Designing a nanobody against a bacterial DUF503 protein

The surface this nanobody covers on its target, a bacterial DUF503 domain-containing protein, is a strand with exposed backbone groups, flanked by an acidic helix face and a loop carrying a phenylalanine. All structures and binding effects here are computed rather than measured.

Target sequence: MVVGTLKVEFLLFDNRSLKGKRKVVRSMVDKVKSKFNAAVAEVGANDKWQKIELGISTVGNDRRHVDSSLNHILDFLESLCLAQIVNTEIDIISM

Starting nanobody: EVQLVESGGGVVQPGGSLRLSCAASGFTSRPLTTYWYRQAAGIERELIASIGRRGMIEYADSVKGRFTISRDNSENTMYLQMNSLRAEDTGLYYCVKLDRPRVSSRNSFQVWGQGTLVTVSS

In silico complex, binder last:
């Protein structure tokens, strides 16, 4: 079994409210879930209005396929233009 | 080796203009995001402008309407056009690129230039 994780950090330049941040996060999560077979959630920076840490995970039986899937999800998130990407981390784990 | 070199800083009067350049070399792919930061003496660095790989542009409120970020067609050079300069714009201006190198495979990291000094004084 191969498990892949993707963590993406975003900045919201002019966001001044937790409500505004939650709206952007909900949009990201819903759009990723509607297009990909992956788990998606906010995984950090809960106390910051101008930063989003989004966590994504998927499973498969092939490391290259899992890696490709996570990169497609990253490309999709970038294409939404909802916030600026400032960090990405991918881990692939055989278990 | 990846490098960023800023140029175009100098001394200018209030209300004047400067154009900063950031030349990039050694990158194996297009960066995810490119930024301009500035730092005045005794103050934390301020992120003032960004351009994403797909062309999404954002500005801090402090420079919006006065500064313009752009890049050339080759994407090897990024620019910051600074108009209507004010004394509070004085500082060291850094070009920063978020890179994801093929060698480390999976994690992005920031590459920083050495900075170019902008002084706005009467």
């Amino acid at each position: 079994m191969v498990v892949g994780t993707l963590k993406v950090e975003f900045l919201l330049f002019d966001n001044r409210s937790l409500k505004g941040k939650r709206k952007v996060v909900r949009s990201m999560v819903d759009k990723v879930k509607s297009k990909f077979n992956a788990a998606v959630a906010e995984v950090g920076a809960n106390d910051k209005w101008q930063k989003i840490e989004l966590g994504i995970s998927t499973v498969g039986n092939d490391r290259r396929h899992v890696d490709s899937s996570l990169n497609h999800i990253l490309d999709f998130l970038e294409s939404l233009c909802l916030a600026q990407i400032v960090n990405t981390e991918i881990d692939i784990i055989s278990m | 080796e990846v490098q960023l070199v800023e140029s175009g800083g100098g001394v200018v009067q209030p209300g004047g203009s400067l154009r900063l350049s950031c030349a990039a070399s050694g990158f194996t792919s297009r960066p995810l995001t490119t930024y301009w930061y500035r730092q005045a003496a005794g103050i934390e660095r301020e992120l003032i402008a960004s351009i994403g790989r797909r062309g999404m542009i954002e500005y801090a409120d402090s420079v919006k309407g006065r500064f313009t970020i752009s890049r050339d067609n080759s994407e090897n050079t990024m620019y910051l056009q600074m108009n209507s300069l004010r004394a509070e714009d004085t500082g060291l201006y850094y070009c920063v690129k978020l890179d994801r190198p093929r060698v480390s495979s999976r994690n992005s990291f920031q590459v920083w230039g050495q900075g170019t000094l902008v002084t706005v004084s009467s």

Numbering is sequential along each chain and follows no antibody scheme. Target residues are always labelled as such, and all others are the nanobody's.

In the starting model, T33 and Y35 of CDR1 hydrogen-bond to the backbone of target I85, while S108 of CDR3 pairs its backbone with that of target T88. In CDR2, R53 and R54 form salt bridges with target E78, and S50 and M56 engage target Q84. Each trial modifies the best design so far, called the parent sequence.

1. In simulations of the complex, R54K/I57L is predicted to bind less favorably than the parent sequence. R54 lies against target E78 and S79, while I57 only grazes target Q84. Lysine keeps the charge but may reproduce the contacts of arginine's broad, flat tip poorly. The variant cannot be placed reliably, so that remains a guess, and neither substitution is kept.

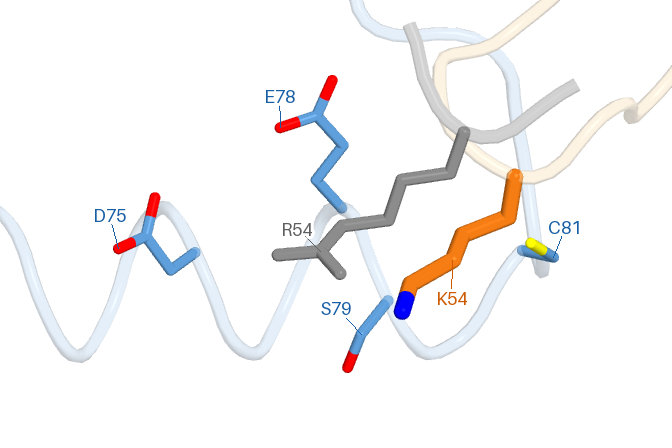
R54K near target D75, E78, S79 and C81, with the old side chain gray, the new one orange and target residues blue. Here and below, any dashes link polar atoms that lie close in one sampled model; only those that persist from model to model count as bonds in the text.

2. The S104L variant is predicted to be a better binder than the parent sequence. Serine at this CDR3 position has no lasting contact, whereas leucine rests against target D67 on the helix. The added nonpolar surface probably outweighs the accompanying loss of packing between M56 and target Q84. S104L is carried forward.

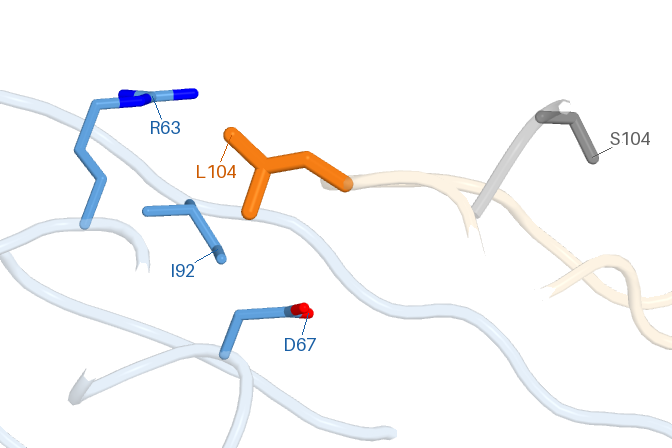
S104L near target R63, D67 and I92, with the old binder laid onto the new pose.

3. Judged against the parent sequence, T33N/R53S/R54Y/R100L confers diminished predicted binding. S53 hydrogen-bonds to target E78 and Y54 lies against it, but both arginines' salt bridges are gone. L100 loses the hydrogen bond to target N71, while N33 retains the one to target I85. A new salt bridge from R30 to target E78 and rearranged CDR3 hydrogen bonds apparently fail to compensate, and the set is dropped.

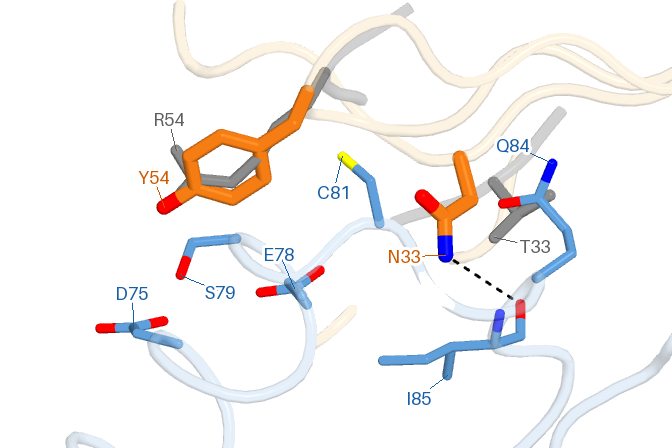
R54Y and T33N with target D75, E78, S79, C81, Q84 and I85.

4. Modelled with the target, T33N alone is expected to bind far less favorably than the parent sequence. T33 sits against target Q84 and bonds to the backbone of target I85. Its compact, branched shape may suit this sequence's fit to the strand, but the variant gives no dependable structure to confirm that. The parent sequence stands.

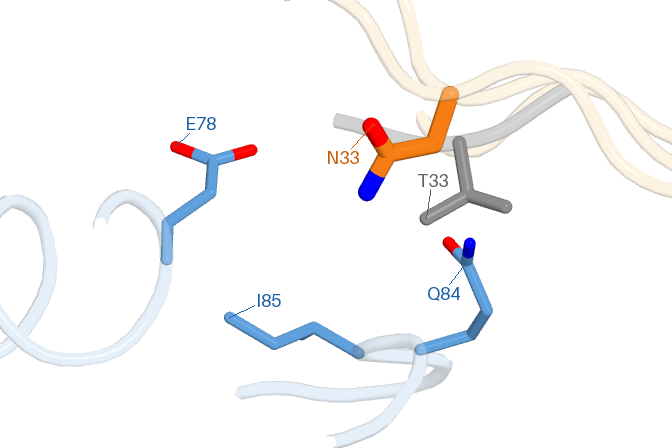
T33N with target E78, Q84 and I85.

5. The L98M/R100I variant is expected to be a much worse binder than the parent sequence. L98 covers the hydrophobic target residues I85 and V86, and R100 hydrogen-bonds to target N71 while leaning on target L74. Isoleucine cannot supply that side-chain bond, and flexible methionine may fit less snugly. The new contacts are uncertain, and both substitutions are discarded.

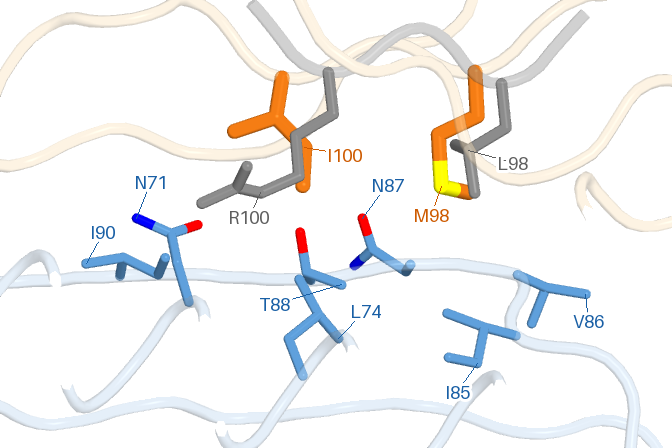
L98M/R100I with target N71, L74, I85, V86 and neighbors.

6. Relative to the parent sequence, M56N weakens predicted binding. Methionine lies across target C81, L82 and A83. Asparagine keeps the backbone hydrogen bond to target Q84 and adds a side-chain bond, but gives up that packing. In this setting the polar contact seems a poor exchange for nonpolar burial, so M56 stays.

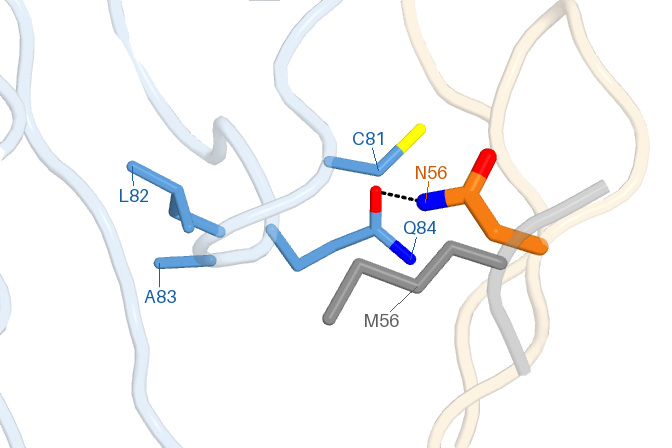
M56N with target C81, L82, A83 and Q84.

7. In simulations, L32H/E58N is predicted to bind far less favorably than the parent sequence. L32 only skims target E78, I85 and T88, while E58 rests on target F13. These modest contacts do not explain so large a drop, and the variant has no trustworthy placement. Neither substitution is retained.

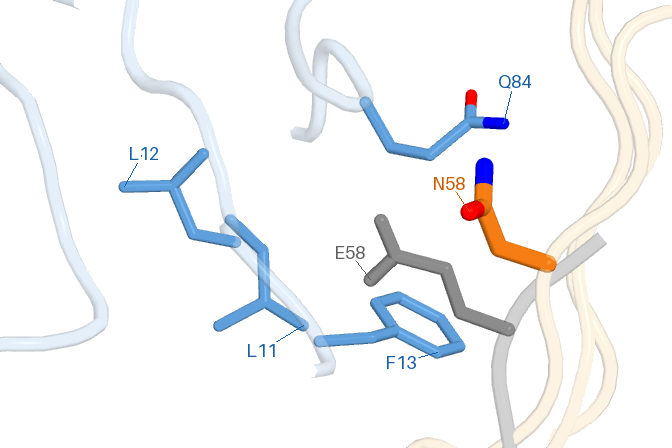
E58N with target L11, L12, F13 and Q84.

8. The T33A/R106P variant is predicted to be a worse binder than the parent sequence. Alanine lacks the hydroxyl that bonds to target I85. P106 gains a backbone hydrogen bond with target I90, which R106 hardly reaches, but N107 loses its hold on target E89 and I90. The losses along the strand plausibly outweigh this and other gains, and the pair is dropped.

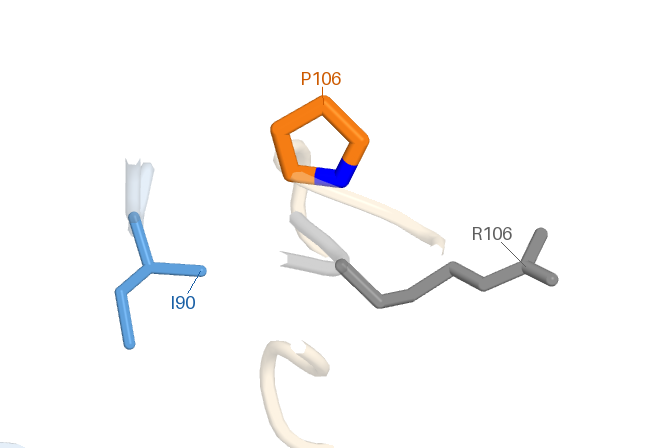
R106P with target I90.

9. Judged against the parent sequence, R54Y/M56N/E58G/R106S confers improved predicted binding. Y54 gives up the salt bridge but still covers target E78 and S79, and it hydrogen-bonds to target D75. Unlike in trial 6, N56 touches target C81 and bonds to the backbone of target A83. G58 largely releases target F13. S106 pairs with the backbone of target I90, displacing N107 as its partner, and S105 bonds to that of target I92. All four substitutions are carried forward, though none can be credited individually.

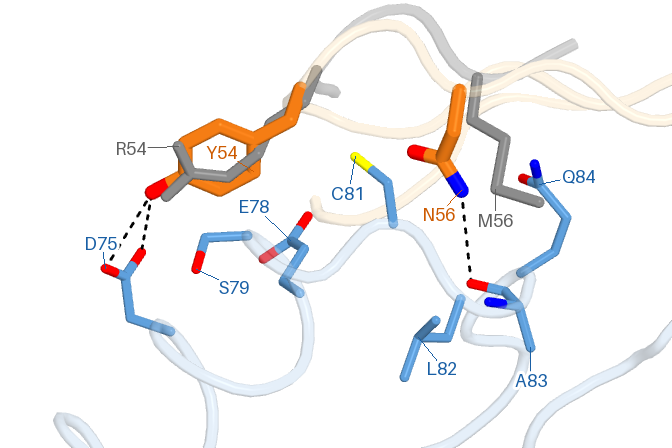
R54Y and M56N with target D75, E78, S79 and C81 through Q84.

10. In the modelled complex, S50W/Y54H is predicted to bind far less favorably than the parent sequence. W50 still hydrogen-bonds to target Q84 and adds packing against it and target F13, yet N56 loses its bonds to target A83 and Q84. H54 also lacks tyrosine's bond to target D75. The bulky indole may push CDR2 out of position, although the two effects cannot be separated. Both substitutions are rejected.

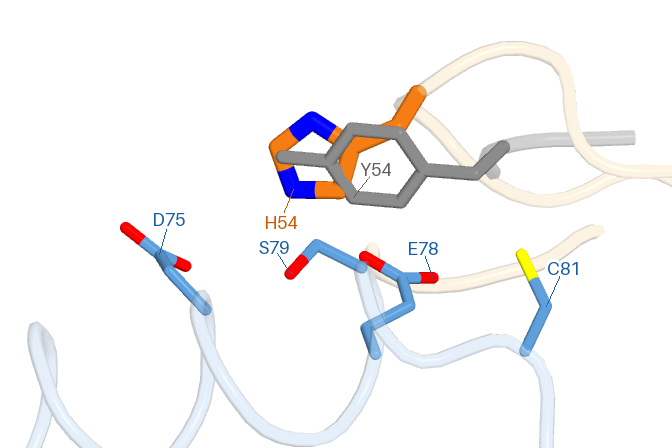
Y54H with target D75, E78, S79 and C81.

11. The S50H/L98I/L104W/S108A variant is expected to be a much worse binder than the parent sequence. Alanine removes the S108 hydroxyl that bonds to target N87 and T88, and histidine enlarges a small partner of target Q84. The other substitutions reshape side chains resting on target I85, V86 and D67. Without a reliable model of the variant, any could be responsible, and none is kept.

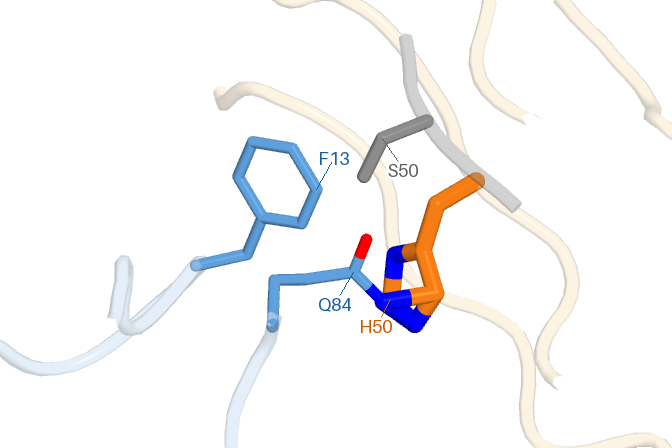
S50H with target F13 and Q84.

12. Compared with the parent sequence, N56Y/G58D sharply reduces predicted binding. N56 fits against target C81, A83 and Q84, where tyrosine may be too large. Aspartate replaces a glycine that makes little contact and could put negative charge near target D14. Both ideas are tentative because the variant's position is unresolved. The parent sequence stands.

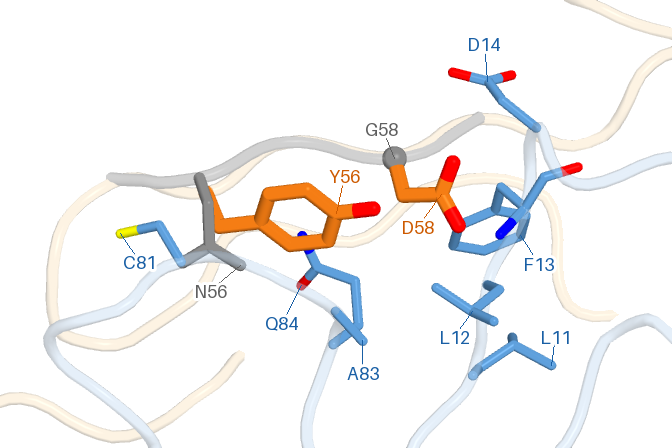
N56Y/G58D near target F13, D14, C81, A83 and Q84, with the variant laid onto the earlier design's pose.

13. From simulations, G58L/R102Y/S105G/Q110E is expected to bind less favorably than the parent sequence. L58 gains packing against target F13 and Q84, but N56 loses its bond to target A83, perhaps through crowding. G105 trades serine's bond to target I92 for a backbone bond to target D67, and L104 reaches target R64. Positions 102 and 110 have no persistent contact before or after. The set is dropped.

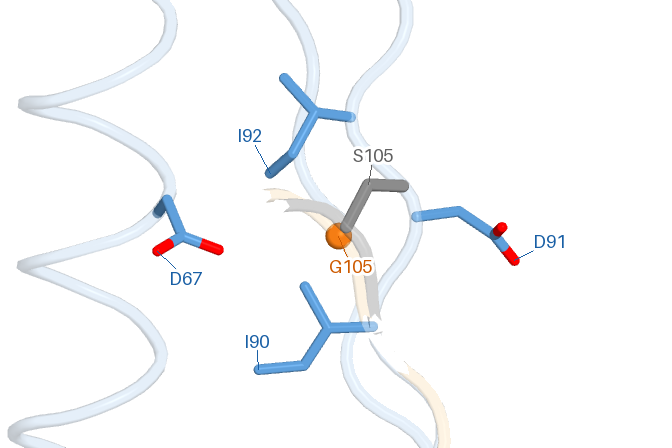
S105G with target D67, I90, D91 and I92.

14. The L32F/R100Y variant is predicted to be a worse binder than the parent sequence. Y100 lies against target L74 and T88 but lacks arginine's hydrogen bond to target N71, and F32 loses even leucine's light contact. As in trial 3, the missing bond may matter, though other changes accompany it both times. Neither substitution is kept.

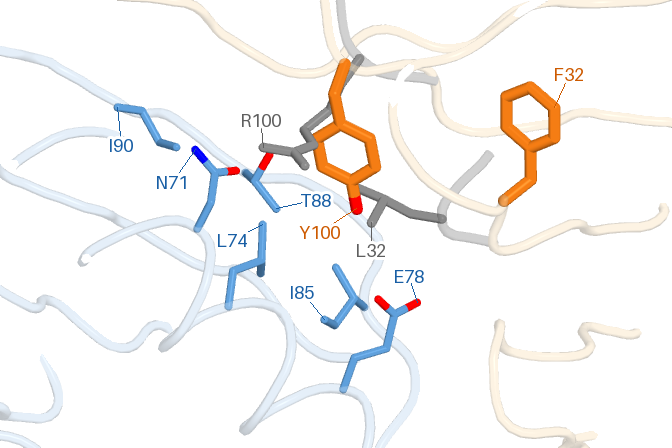
R100Y and L32F with target N71, L74, E78, I85, T88 and I90.

15. Judged against the parent sequence, P31T/S105G confers improved computed binding. T31 brushes target E78, where proline has no stable contact. Position 105 again switches from target I92 to a backbone bond with target D67, and L104 adds packing against target R64. Glycine's flexibility may let CDR3 settle onto the helix, a benefit perhaps masked by the other substitutions in trial 13. P31T could also contribute, and both are carried forward.

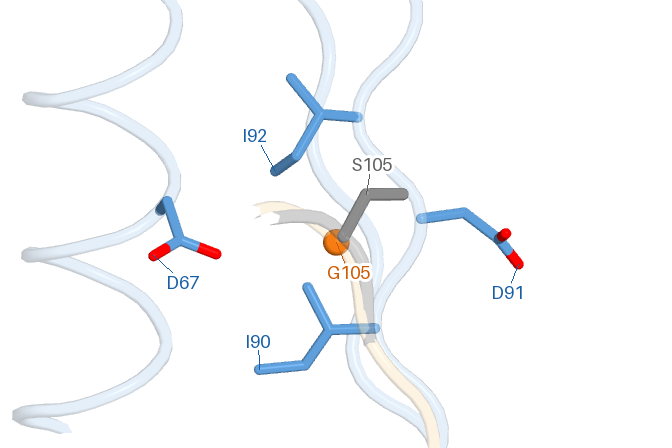
S105G beside target D67 and I90 through I92.

16. Modelled with the target, Y35V/L98S/L104E/S106I is expected to bind far less favorably than the parent sequence. V35 loses the hydrogen bond to target I85, S98 gives up the packing on target I85 and V86, and I106 no longer pairs with target I90. E104 leaves target R64 and D67 for a salt bridge with target R63. That ion pair apparently cannot replace so much contact along the strand, and the set is discarded.

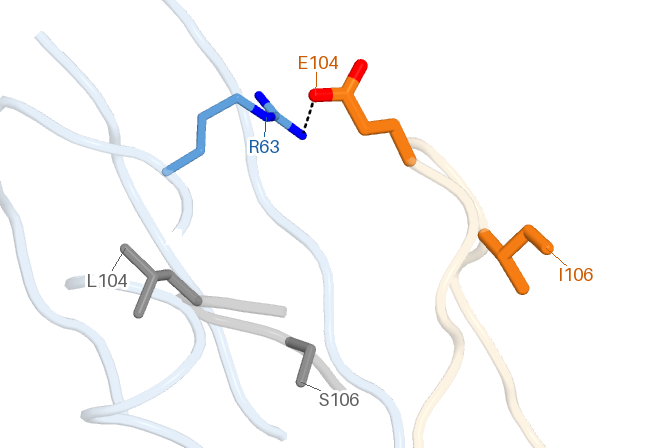
L104E and S106I with target R63, the old binder laid onto the new pose.

17. The T33N/D99E variant is predicted to be a better binder than the parent sequence. N33 keeps the bond to the backbone of target I85 and adds one to target Q84, as an amide that both donates and accepts can do. S50 gains packing against target F13, while position 99 has no lasting contact in either form. The contrast with trial 4 suggests that asparagine depends on the substitutions accumulated since then, or on D99E. Both are kept.

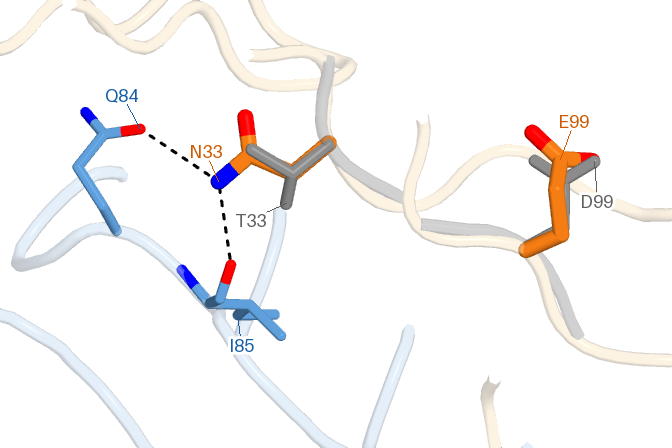
T33N/D99E with target Q84 and I85.

The best design comes from trial 17 and is predicted to bind far better than the start, with a confidently modelled interface. It carries P31T/T33N/R54Y/M56N/E58G/D99E/S104L/S105G/R106S.

Final nanobody: EVQLVESGGGVVQPGGSLRLSCAASGFTSRTLNTYWYRQAAGIERELIASIGRYGNIGYADSVKGRFTISRDNSENTMYLQMNSLRAEDTGLYYCVKLERPRVLGSNSFQVWGQGTLVTVSS

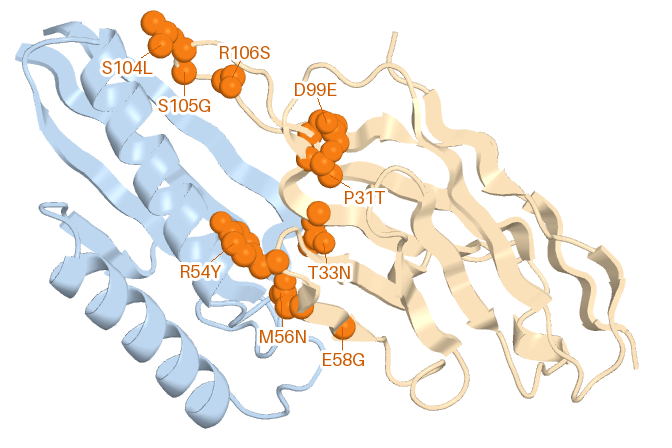
The whole final complex, with the target pale blue, the nanobody pale orange and side chains that differ from the start as orange spheres.

The predictions favor a binder that hydrogen-bonds along the target's exposed strand. N33 and Y35 meet the backbone of target I85, S108 and S106 pair with target T88 and I90, and L98 supplies hydrophobic cover for target I85 and V86. Around target Q84 and F13, the favored combination is compact: polar S50 and N56, with glycine at 58.

On the helix, the models favor cationic partners for target D75 and E78, supplied by R30 and R53, with Y54 lying alongside and the long R100 donating a hydrogen bond to target N71. Near target R64 and D67, they favor leucine at 104, the only gain isolated by a single substitution, followed by a flexible glycine. In the framework, L47 covers target L11 and F13, while D61 and K64 form salt bridges with target R16 and D14.

The predictions disfavor variants that put bulky rings at 50 or 56, replace L98 or R100, or strip hydrogen-bonding groups from 33, 35 or 108, although that evidence comes from combined substitutions. Asparagine at 33 or 56 needs particular care: each lowers predicted binding alone yet belongs to a favorable combination, so it is best judged together with its neighbors.